User: The target is osmotically inducible protein OsmC, from Bacillales.

Target sequence: MADIKINVNAIWDGGVTGNGTLKAEYLDTKIAIPTSLGGSGNGANPKEVLVASVTTCYAATLTFVLESRKLPVAEFTVNSEASISDNEFKIIHYPHIVLSAGATEEQIQSAQRATEAADKGCDVGNILKKADVKIEVQGKVSVK

Starting minibinder: SNFKIRVIRNVIENFGEDDYFDAIDLYEAARDLAETADPEDRKEYLELMKQLEKMIARMAAARRKRANQ

The predicted pose of the binder on its target:
Amino acid sequence: MADIKINVNAIWDGGVTGNGTLKAEYLDTKIAIPTSLGGSGNGANPKEVLVASVTTCYAATLTFVLESRKLPVAEFTVNSEASISDNEFKIIHYPHIVLSAGATEEQIQSAQRATEAADKGCDVGNILKKADVKIEVQGKVSVK
Amino acid sequence: SNFKIRVIRNVIENFGEDDYFDAIDLYEAARDLAETADPEDRKEYLELMKQLEKMIARMAAARRKRANQ
């Protein structure tokens, strides 16, 4: 396998109540400690970035699975929610796949299964599961 | 290996006994991808297809055994 190299730079101004910038080739965002932990809240917190990472991976994997099954996908969206407590880190993916008019029942069922397969195929998600993060999928399929 | 091969591998590694239809879908995907892949990727798709054939056969046998009870 070819090596993948990723460089991420963080610059931080001030202490716990300060702010920073997180930069990579295709990332440029403000970072901060959330107000719930005594920070400024004026930027993305680490767990938000983590959830964004797995949402990106899930969407990319779902795109491939839908394409590989030659499904008549008009569009899809993914919303991901995380709930984090002392005892559990849980992420739920809410993919919504819209199939073109005329989609068959078999195609609808295949699209529904694809939402689960995408989670199984998601590299970032599989790393998080090894760290005991719970990941669920609540997929929705509709037809135009 | 490429993104598509990595996804297929990850899905296979996380299959359970009730993933029979997904295993068939994935076999068909790997077969179609192998037809247009360069030689190195084609070899990987063919190996994944062999894995899936064994899993599908095992899942099919388990489904038949349960139906006969």
């Amino acid at each position: 396998m070819a090596d993948i190299k990723i460089n991420v730079n963080a610059i931080w101004d001030g202490g716990v109540t300060g702010n920073g910038t997180l930069k990579a080739e295709y990332l440029d965002t403000k970072i901060a400690i959330p107000t719930s932990l005594g920070g400024s809240g004026n930027g993305a917190n680490p767990k938000e970035v983590l959830v964004a990472s797995v949402t990106t991976c899930y969407a990319a994997t779902l795109t491939f699975v839908l394409e590989s099954r030659k499904l008549p996908v008009a569009e899809f969206t993914v919303n991901s929610e995380a709930s984090i407590s002392d005892n559990e880190f849980k992420i739920i993916h809410y993919p919504h796949i819209v199939l073109s008019a005329g989609a068959t029942e078999e195609q609808i069922q295949s699209a529904q299964r694809a939402t689960e397969a995408a989670d199984k195929g998601c590299d970032v998600g599989n790393i998080l599961k090894k760290a005991d993060v719970k990941i669920e999928v609540q997929g929705k399929v509709s037809v135009k | 290996s490429n993104f598509k091969i990595r996804v297929i591998r990850n899905v296979i590694e996380n299959f359970g006994e009730d993933d029979y239809f997904d295993a068939i879908d994935l076999y068909e995907a790997a077969r179609d991808l192998a037809e247009t892949a360069d030689p190195e990727d084609r070899k990987e798709y063919l190996e994944l297809m062999k894995q899936l054939e064994k899993m599908i056969a095992r899942m099919a046998a388990a489904r038949r055994k349960r139906a006969n009870q």

All structures and binding outcomes here are computed predictions, not experimental measurements.

Is binding enhanced by methionine in place of the binder's Val11?

Model: Yes, predicted binding is greatly enhanced. Valine touches the target's Lys120, whereas methionine reaches Val65 and Ala117, and the binder's Phe15 and Asp19 settle against Lys120. The longer, flexible side chain probably fills a nonpolar space beside the binder's first helix. This mutant becomes the incumbent.

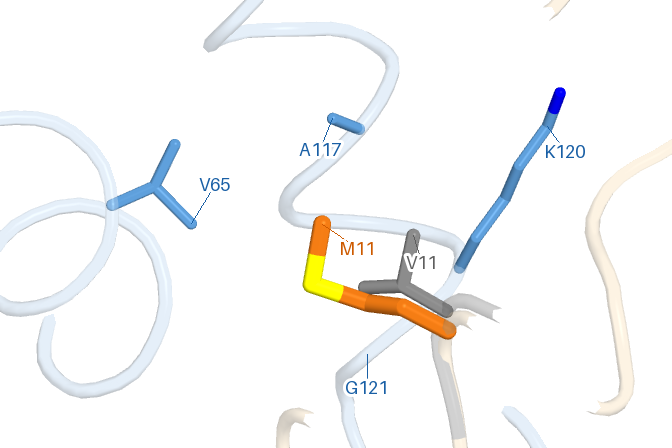
Methionine in place of Val11, with the old side chain gray, the new one orange, and target Val65, Ala117, Lys120 and Gly121 blue. Here and below, any dashes link polar atoms that lie close in one sampled model; only those that persist from model to model count as bonds in the text.

User: What's the effect of leucine in place of both Phe3 and Met11?

Model: Strongly negative, by prediction. Leu3 only grazes the target's Ala60, where phenylalanine rested. Leu11 keeps target Ala117 but trades Val65 for Lys120 and Gly121, while the binder's Phe15, Asp19 and Phe21 lose packing. Branched leucine may lack methionine's reach, though either swap could contribute.

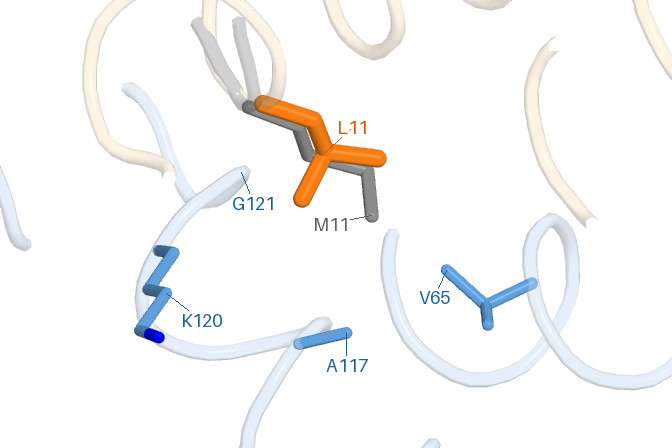
Leucine in place of Met11, with target Val65, Ala117, Lys120 and Gly121.

User: Do asparagine in place of Asp25 and glutamine in place of Glu40 leave binding better or worse?

Model: Neither; predicted binding looks about equal, so the incumbent stays. Asp25, on the second helix, forms salt bridges with the target's Arg69 and Arg113. Asparagine still lies against Arg69 and hydrogen bonds to Arg113, which may compensate. Position 40, on the third helix, stays clear of the target, and binder Arg6 loses its bridge to target Asp123.

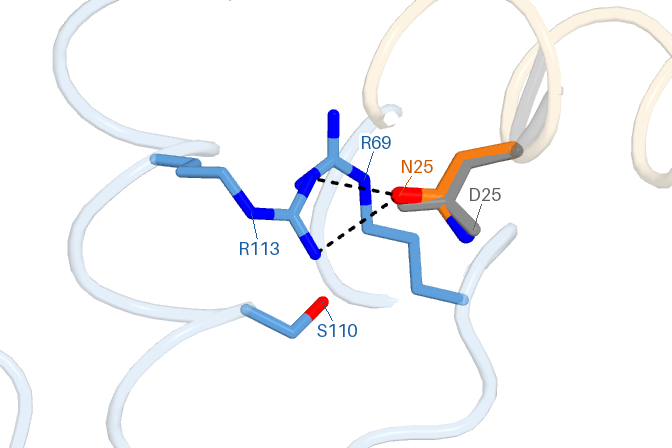
Asparagine in place of Asp25, with target Arg69, Ser110 and Arg113.

User: Does binding rise with serine in place of Phe3?

Model: No, modelled binding stays flat, and the swap is not kept. Little serine gives up the ring's contact with target Ala60, while binder Asn14 gains a hydrogen bond to target Asn126. The ring at the start of the first helix appears dispensable.

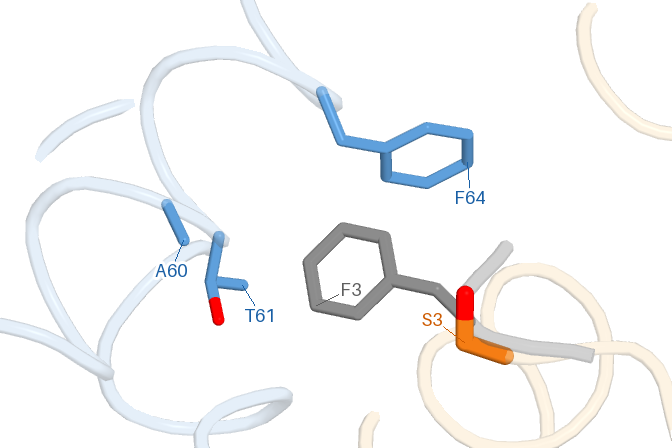
Serine in place of Phe3, with target Ala60, Thr61 and Phe64.

User: Could histidine in place of Phe3, with serine in place of Ala29, give a tighter hold?

Model: No, a looser hold is predicted. Histidine loses the target's Ala60. On the second helix, alanine skims target Ser68, and serine skims both Ser68 and Arg69. Since losing Ala60 is tolerated in the previous mutant, these contacts don't explain the decline.

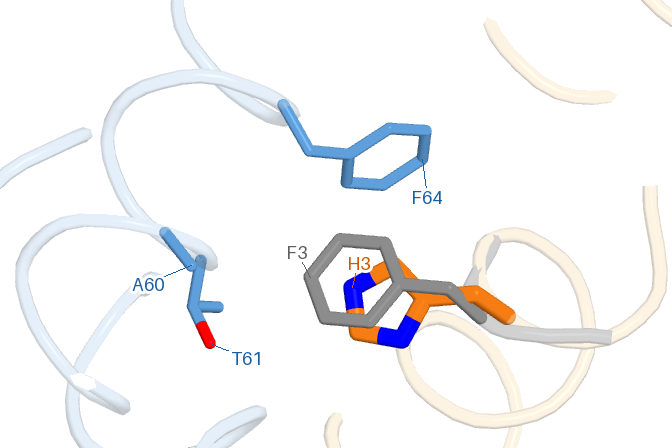
Histidine in place of Phe3, with target Ala60, Thr61 and Phe64.

User: Is binding preserved with tyrosine in place of Asn2 and methionine in place of Ala29?

Model: No, it's predicted to be reduced. Position 2, previously free, now meets the target's Met1 and Ile4, and Met29 lies against target Phe64, Ser68 and Arg69. However, the binder's Ile8, Met11 and Asp19 lose their packing against Phe64, Val65 and Lys120, respectively. The added bulk may displace more useful contacts than it creates.

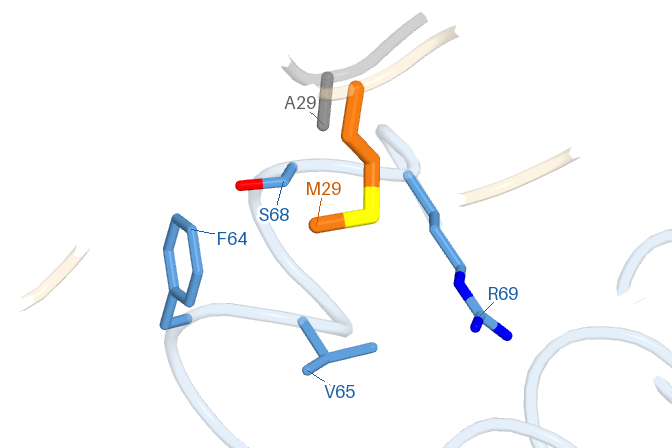
Methionine in place of Ala29, with target Phe64, Val65, Ser68 and Arg69.

User: Is binding enhanced by serine in place of Val7 and tyrosine in place of Asp19?

Model: No, computed binding is essentially unaltered, and the incumbent stands. Ser7 keeps the target's Phe64 but loses Thr61. In the binder's loop, Tyr19 forgoes the salt bridge to target Lys120 and rests against that lysine and Glu116. Binder Phe15 also takes over target Ala117 from Met11. Gains and losses may cancel.

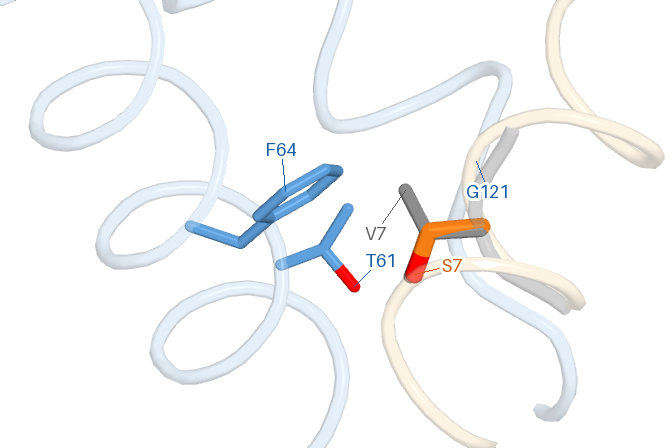
Serine in place of Val7, with target Thr61, Phe64 and Gly121.

User: What's the effect of valine in place of Ile8 and aspartate in place of Phe15?

Model: Strongly negative in the prediction. Valine still touches the target's Phe64, but aspartate loses the contact that the loop's phenylalanine made with target Lys120. A ring can cover lysine's long hydrocarbon stem, so its removal is a plausible cause, although the shorter side chain at 8 may also matter.

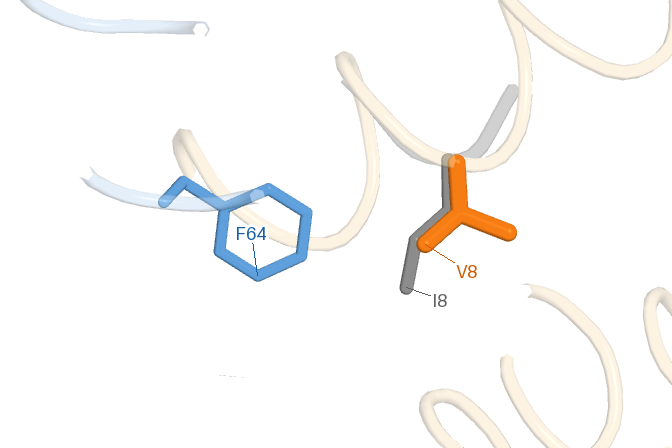
Valine in place of Ile8, with target Phe64.

User: Is binding better or worse with isoleucine in place of Asn2?

Model: Neither; it is predicted to be about equal. Asparagine has no lasting contact, and isoleucine only brushes the target's Met1 and Ala2, probably burying too little surface to matter. Asn2 stays.

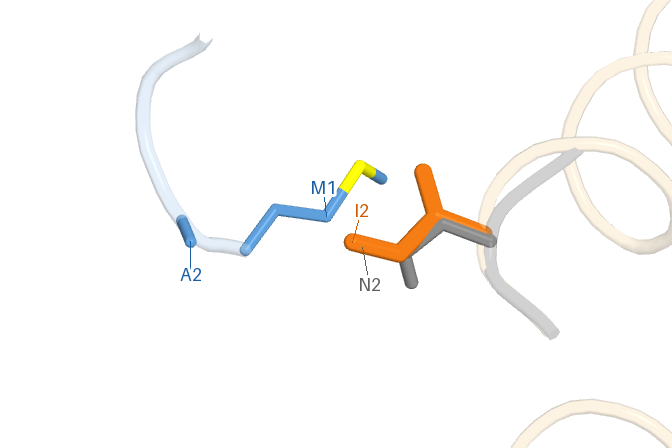
Isoleucine in place of Asn2, with target Met1 and Ala2.

User: Does binding rise with glycine in place of Asp19?

Model: No, predicted binding falls. Glycine loses both the salt bridge and the packing against target Lys120, and binder Asn14 loses its hydrogen bond to that lysine's backbone. Given the tolerated Tyr19 mutant, this loop position seems to need a side chain against Lys120, though not necessarily a charged one.

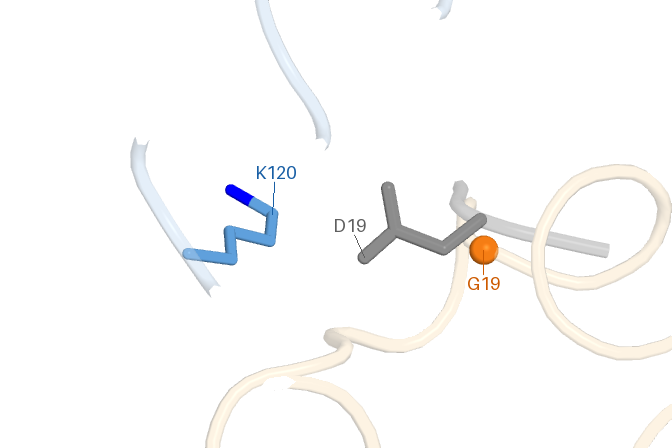
Glycine in place of Asp19, with target Lys120.

User: Could glutamate in place of Asn14 and glutamine in place of Asp22 tighten the hold?

Model: No, the modelled hold is looser. Glu14 touches the target's Lys120 and Asn126 but cannot donate asparagine's hydrogen bond to the Lys120 backbone. On the second helix, Gln22 exchanges salt bridges with target Arg69 and Arg113 for hydrogen bonds, the latter to backbone. Either loss could be responsible.

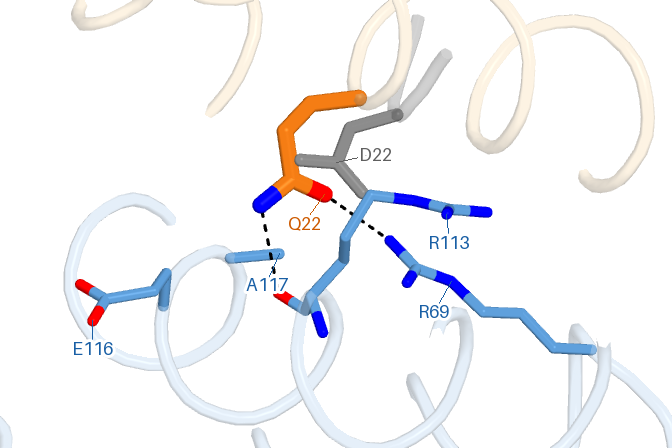
Glutamine in place of Asp22, with target Arg69, Arg113, Glu116 and Ala117.

User: Is binding preserved with leucine in place of Asp22?

Model: No, computed binding is reduced. Leucine sits against the target's Arg113 and Ala117 but cannot form the bridges to Arg69 and Arg113, and binder Asn14 loses its bond to the target backbone. This lone swap suggests that negative charge suits these arginines better than added nonpolar surface does.

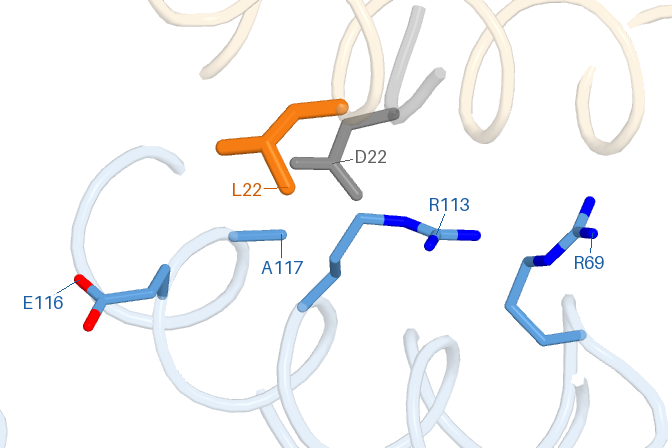
Leucine in place of Asp22, with target Arg69, Arg113, Glu116 and Ala117.

User: Is binding enhanced by asparagine in place of Arg6 and aspartate in place of Phe21?

Model: Yes, predicted binding is enhanced, and this mutant becomes the incumbent. Asn6 drops the first helix's salt bridge to target Asp123, while Asp21, on the second helix, touches target Arg113 as phenylalanine did. The contacts don't explain the gain. Both swaps make the binder more negative, which may suit a site rich in arginine and lysine.

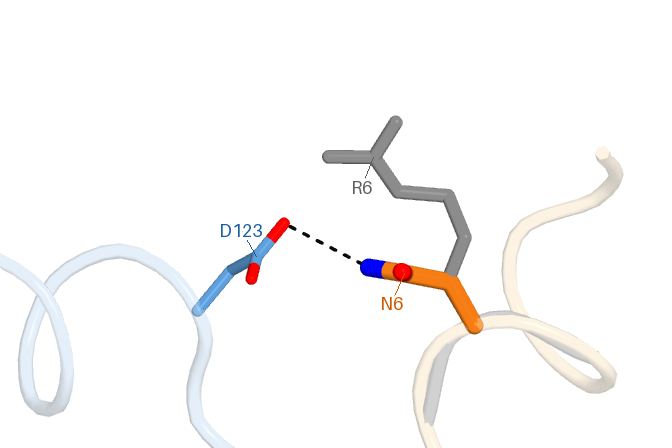
Asparagine in place of Arg6, with target Asp123.

User: What's the effect of proline in place of Lys4?

Model: Neutral, as modelled, so Lys4 stays. Proline meets the target's Phe64 as lysine does, and binder Phe3 picks up target Thr61. Proline often disrupts helices, but is probably tolerated here because it sits in the first turn.

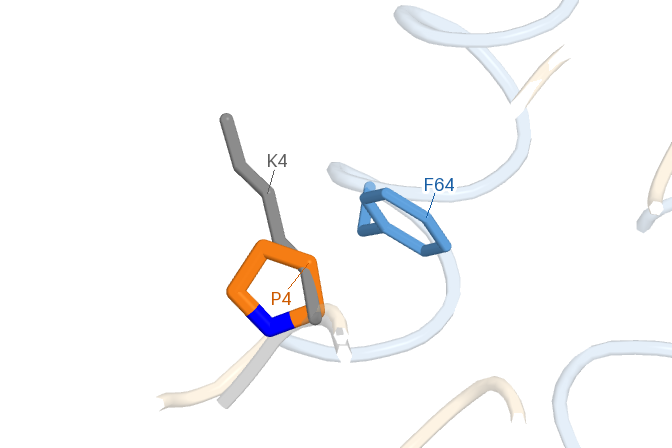
Proline in place of Lys4, with target Phe64.

User: Do leucine in place of Lys4 and tyrosine in place of Asp25 leave binding better or worse?

Model: Far worse, by prediction. Leu4 keeps the target's Phe64. Tyr25 still touches target Arg69 but loses the bridges to it and Arg113. The binder's Asp21 and Asp22 also lose packing against Arg113, and Asn10 its hydrogen bond to target Asp123. Unlike the tolerated asparagine, tyrosine may crowd this polar cluster, though it isn't tested alone.

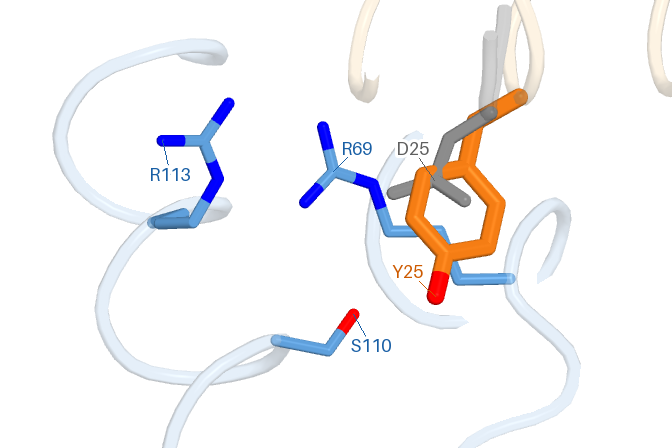
Tyrosine in place of Asp25, with target Arg69, Ser110 and Arg113.

User: Does binding rise with methionine in place of Phe3 and alanine in place of Leu26?

Model: Yes, predicted binding rises, making this the incumbent. Met3 keeps the contact with target Ala60, and neither residue at 26, on the second helix, steadily touches the target. Binder Met11 shifts from target Val65 to Lys120, and Asn14 gains a hydrogen bond to target Asn126. The helices may sit more favorably, but neither swap can take sole credit.

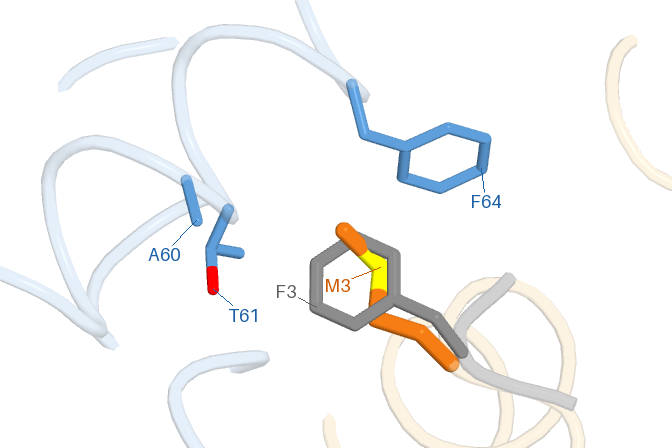
Methionine in place of Phe3, with target Ala60, Thr61 and Phe64.

User: Could phenylalanine in place of Val7 and leucine in place of Asn14 give a tighter hold?

Model: No, a far looser hold is expected. The mutant cannot be placed reliably on the target, so its contacts are unknown. Val7 fits against the target's Thr61 and Phe64, where a ring may be too large, and leucine cannot reproduce Asn14's hydrogen bonds to target Lys120 and Asn126.

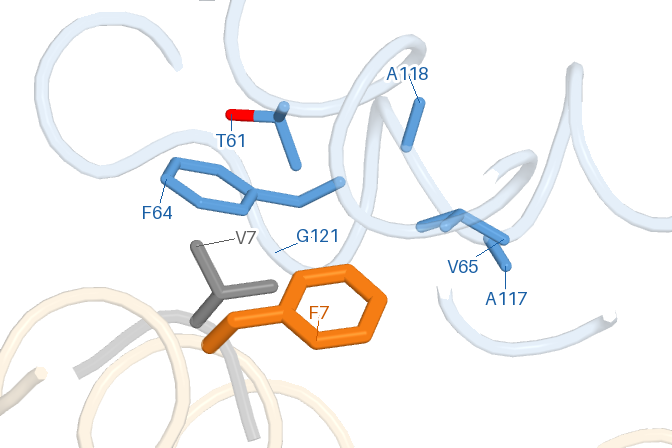
Phenylalanine in place of Val7, with target Thr61, Phe64, Val65, Ala117, Ala118 and Gly121.

User: Is binding preserved with tyrosine in place of Asn14?

Model: No, modelled binding is reduced. Tyrosine lies against the target's Lys120 and Asn126 without hydrogen bonding to either, and binder Asn10 loses its bond to target Asp123. The end of the first helix seems to favor a compact amide over broader contact.

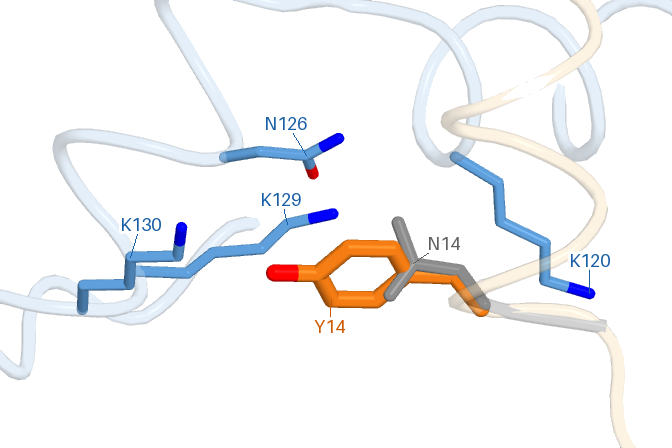
Tyrosine in place of Asn14, with target Lys120, Asn126, Lys129 and Lys130.

User: Is binding enhanced by tyrosine in place of Met3 and leucine in place of Met11?

Model: No, predicted binding is diminished. Tyr3 keeps the target's Ala60 and adds hydrogen bonds to it and Thr61, while Leu11 adds target Gly121 to Ala117 and Lys120. Yet the binder's Asn10 and Asn14 lose their bonds to Asp123 and Asn126, and Phe15 leaves Lys120. Both Leu11 mutants lose that Phe15 contact, hinting that leucine fits poorly, but both also change position 3.

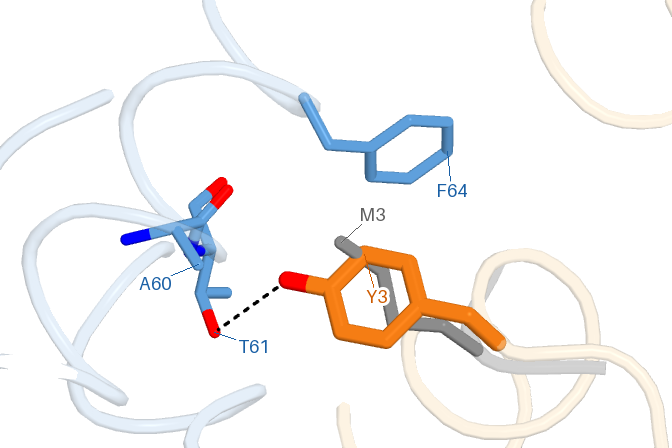
Tyrosine in place of Met3, with target Ala60, Thr61 and Phe64.

User: Which design is best overall?

Model: The incumbent with methionine in place of Phe3 and Val11, asparagine in place of Arg6, aspartate in place of Phe21 and alanine in place of Leu26. It is predicted to bind far better than the starting design.

Final sequence: SNMKINVIRNMIENFGEDDYDDAIDAYEAARDLAETADPEDRKEYLELMKQLEKMIARMAAARRKRANQ

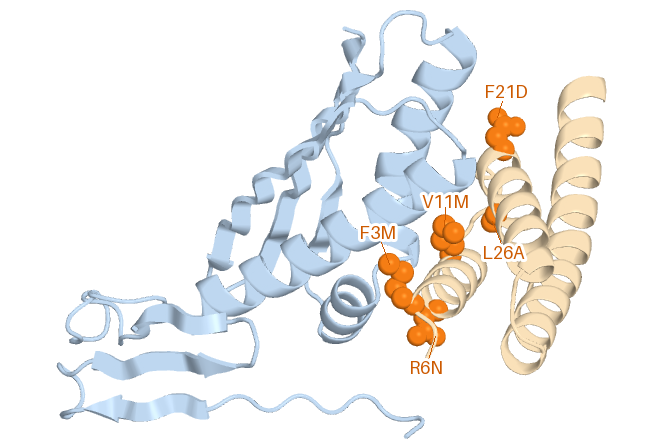
The final complex, with the target pale blue, the binder pale orange and side chains that differ from the start as orange spheres.

User: What does this target want from a binder?

Model: On the binder's first helix, the predictions favor long, flexible methionine at 11, beside target Ala117 and Lys120, the clearest gain from a single swap. The binder's Lys4, Val7, Ile8 and Leu33 cover target Phe64, and Met3 meets Ala60, though position 3 can also be small. Compact amides at binder positions 10 and 14 supply hydrogen bonds to the target's Lys120, Gly121, Asp123 and Asn126.

In the binder's loop, they favor phenylalanine at 15 and a side chain at 19 that engages target Lys120. On the second helix, they favor aspartates facing the target's Arg69, Lys70 and Arg113, most clearly at 22, with asparagine tolerated at 25.

They argue against glycine at 19, removing the charge at 22 and sacrificing the hydrogen bonds at 14. Less certainly, because the swaps come in pairs, they disfavor leucine at 11, aspartate at 15 and bulky side chains at 7, 25 or 29.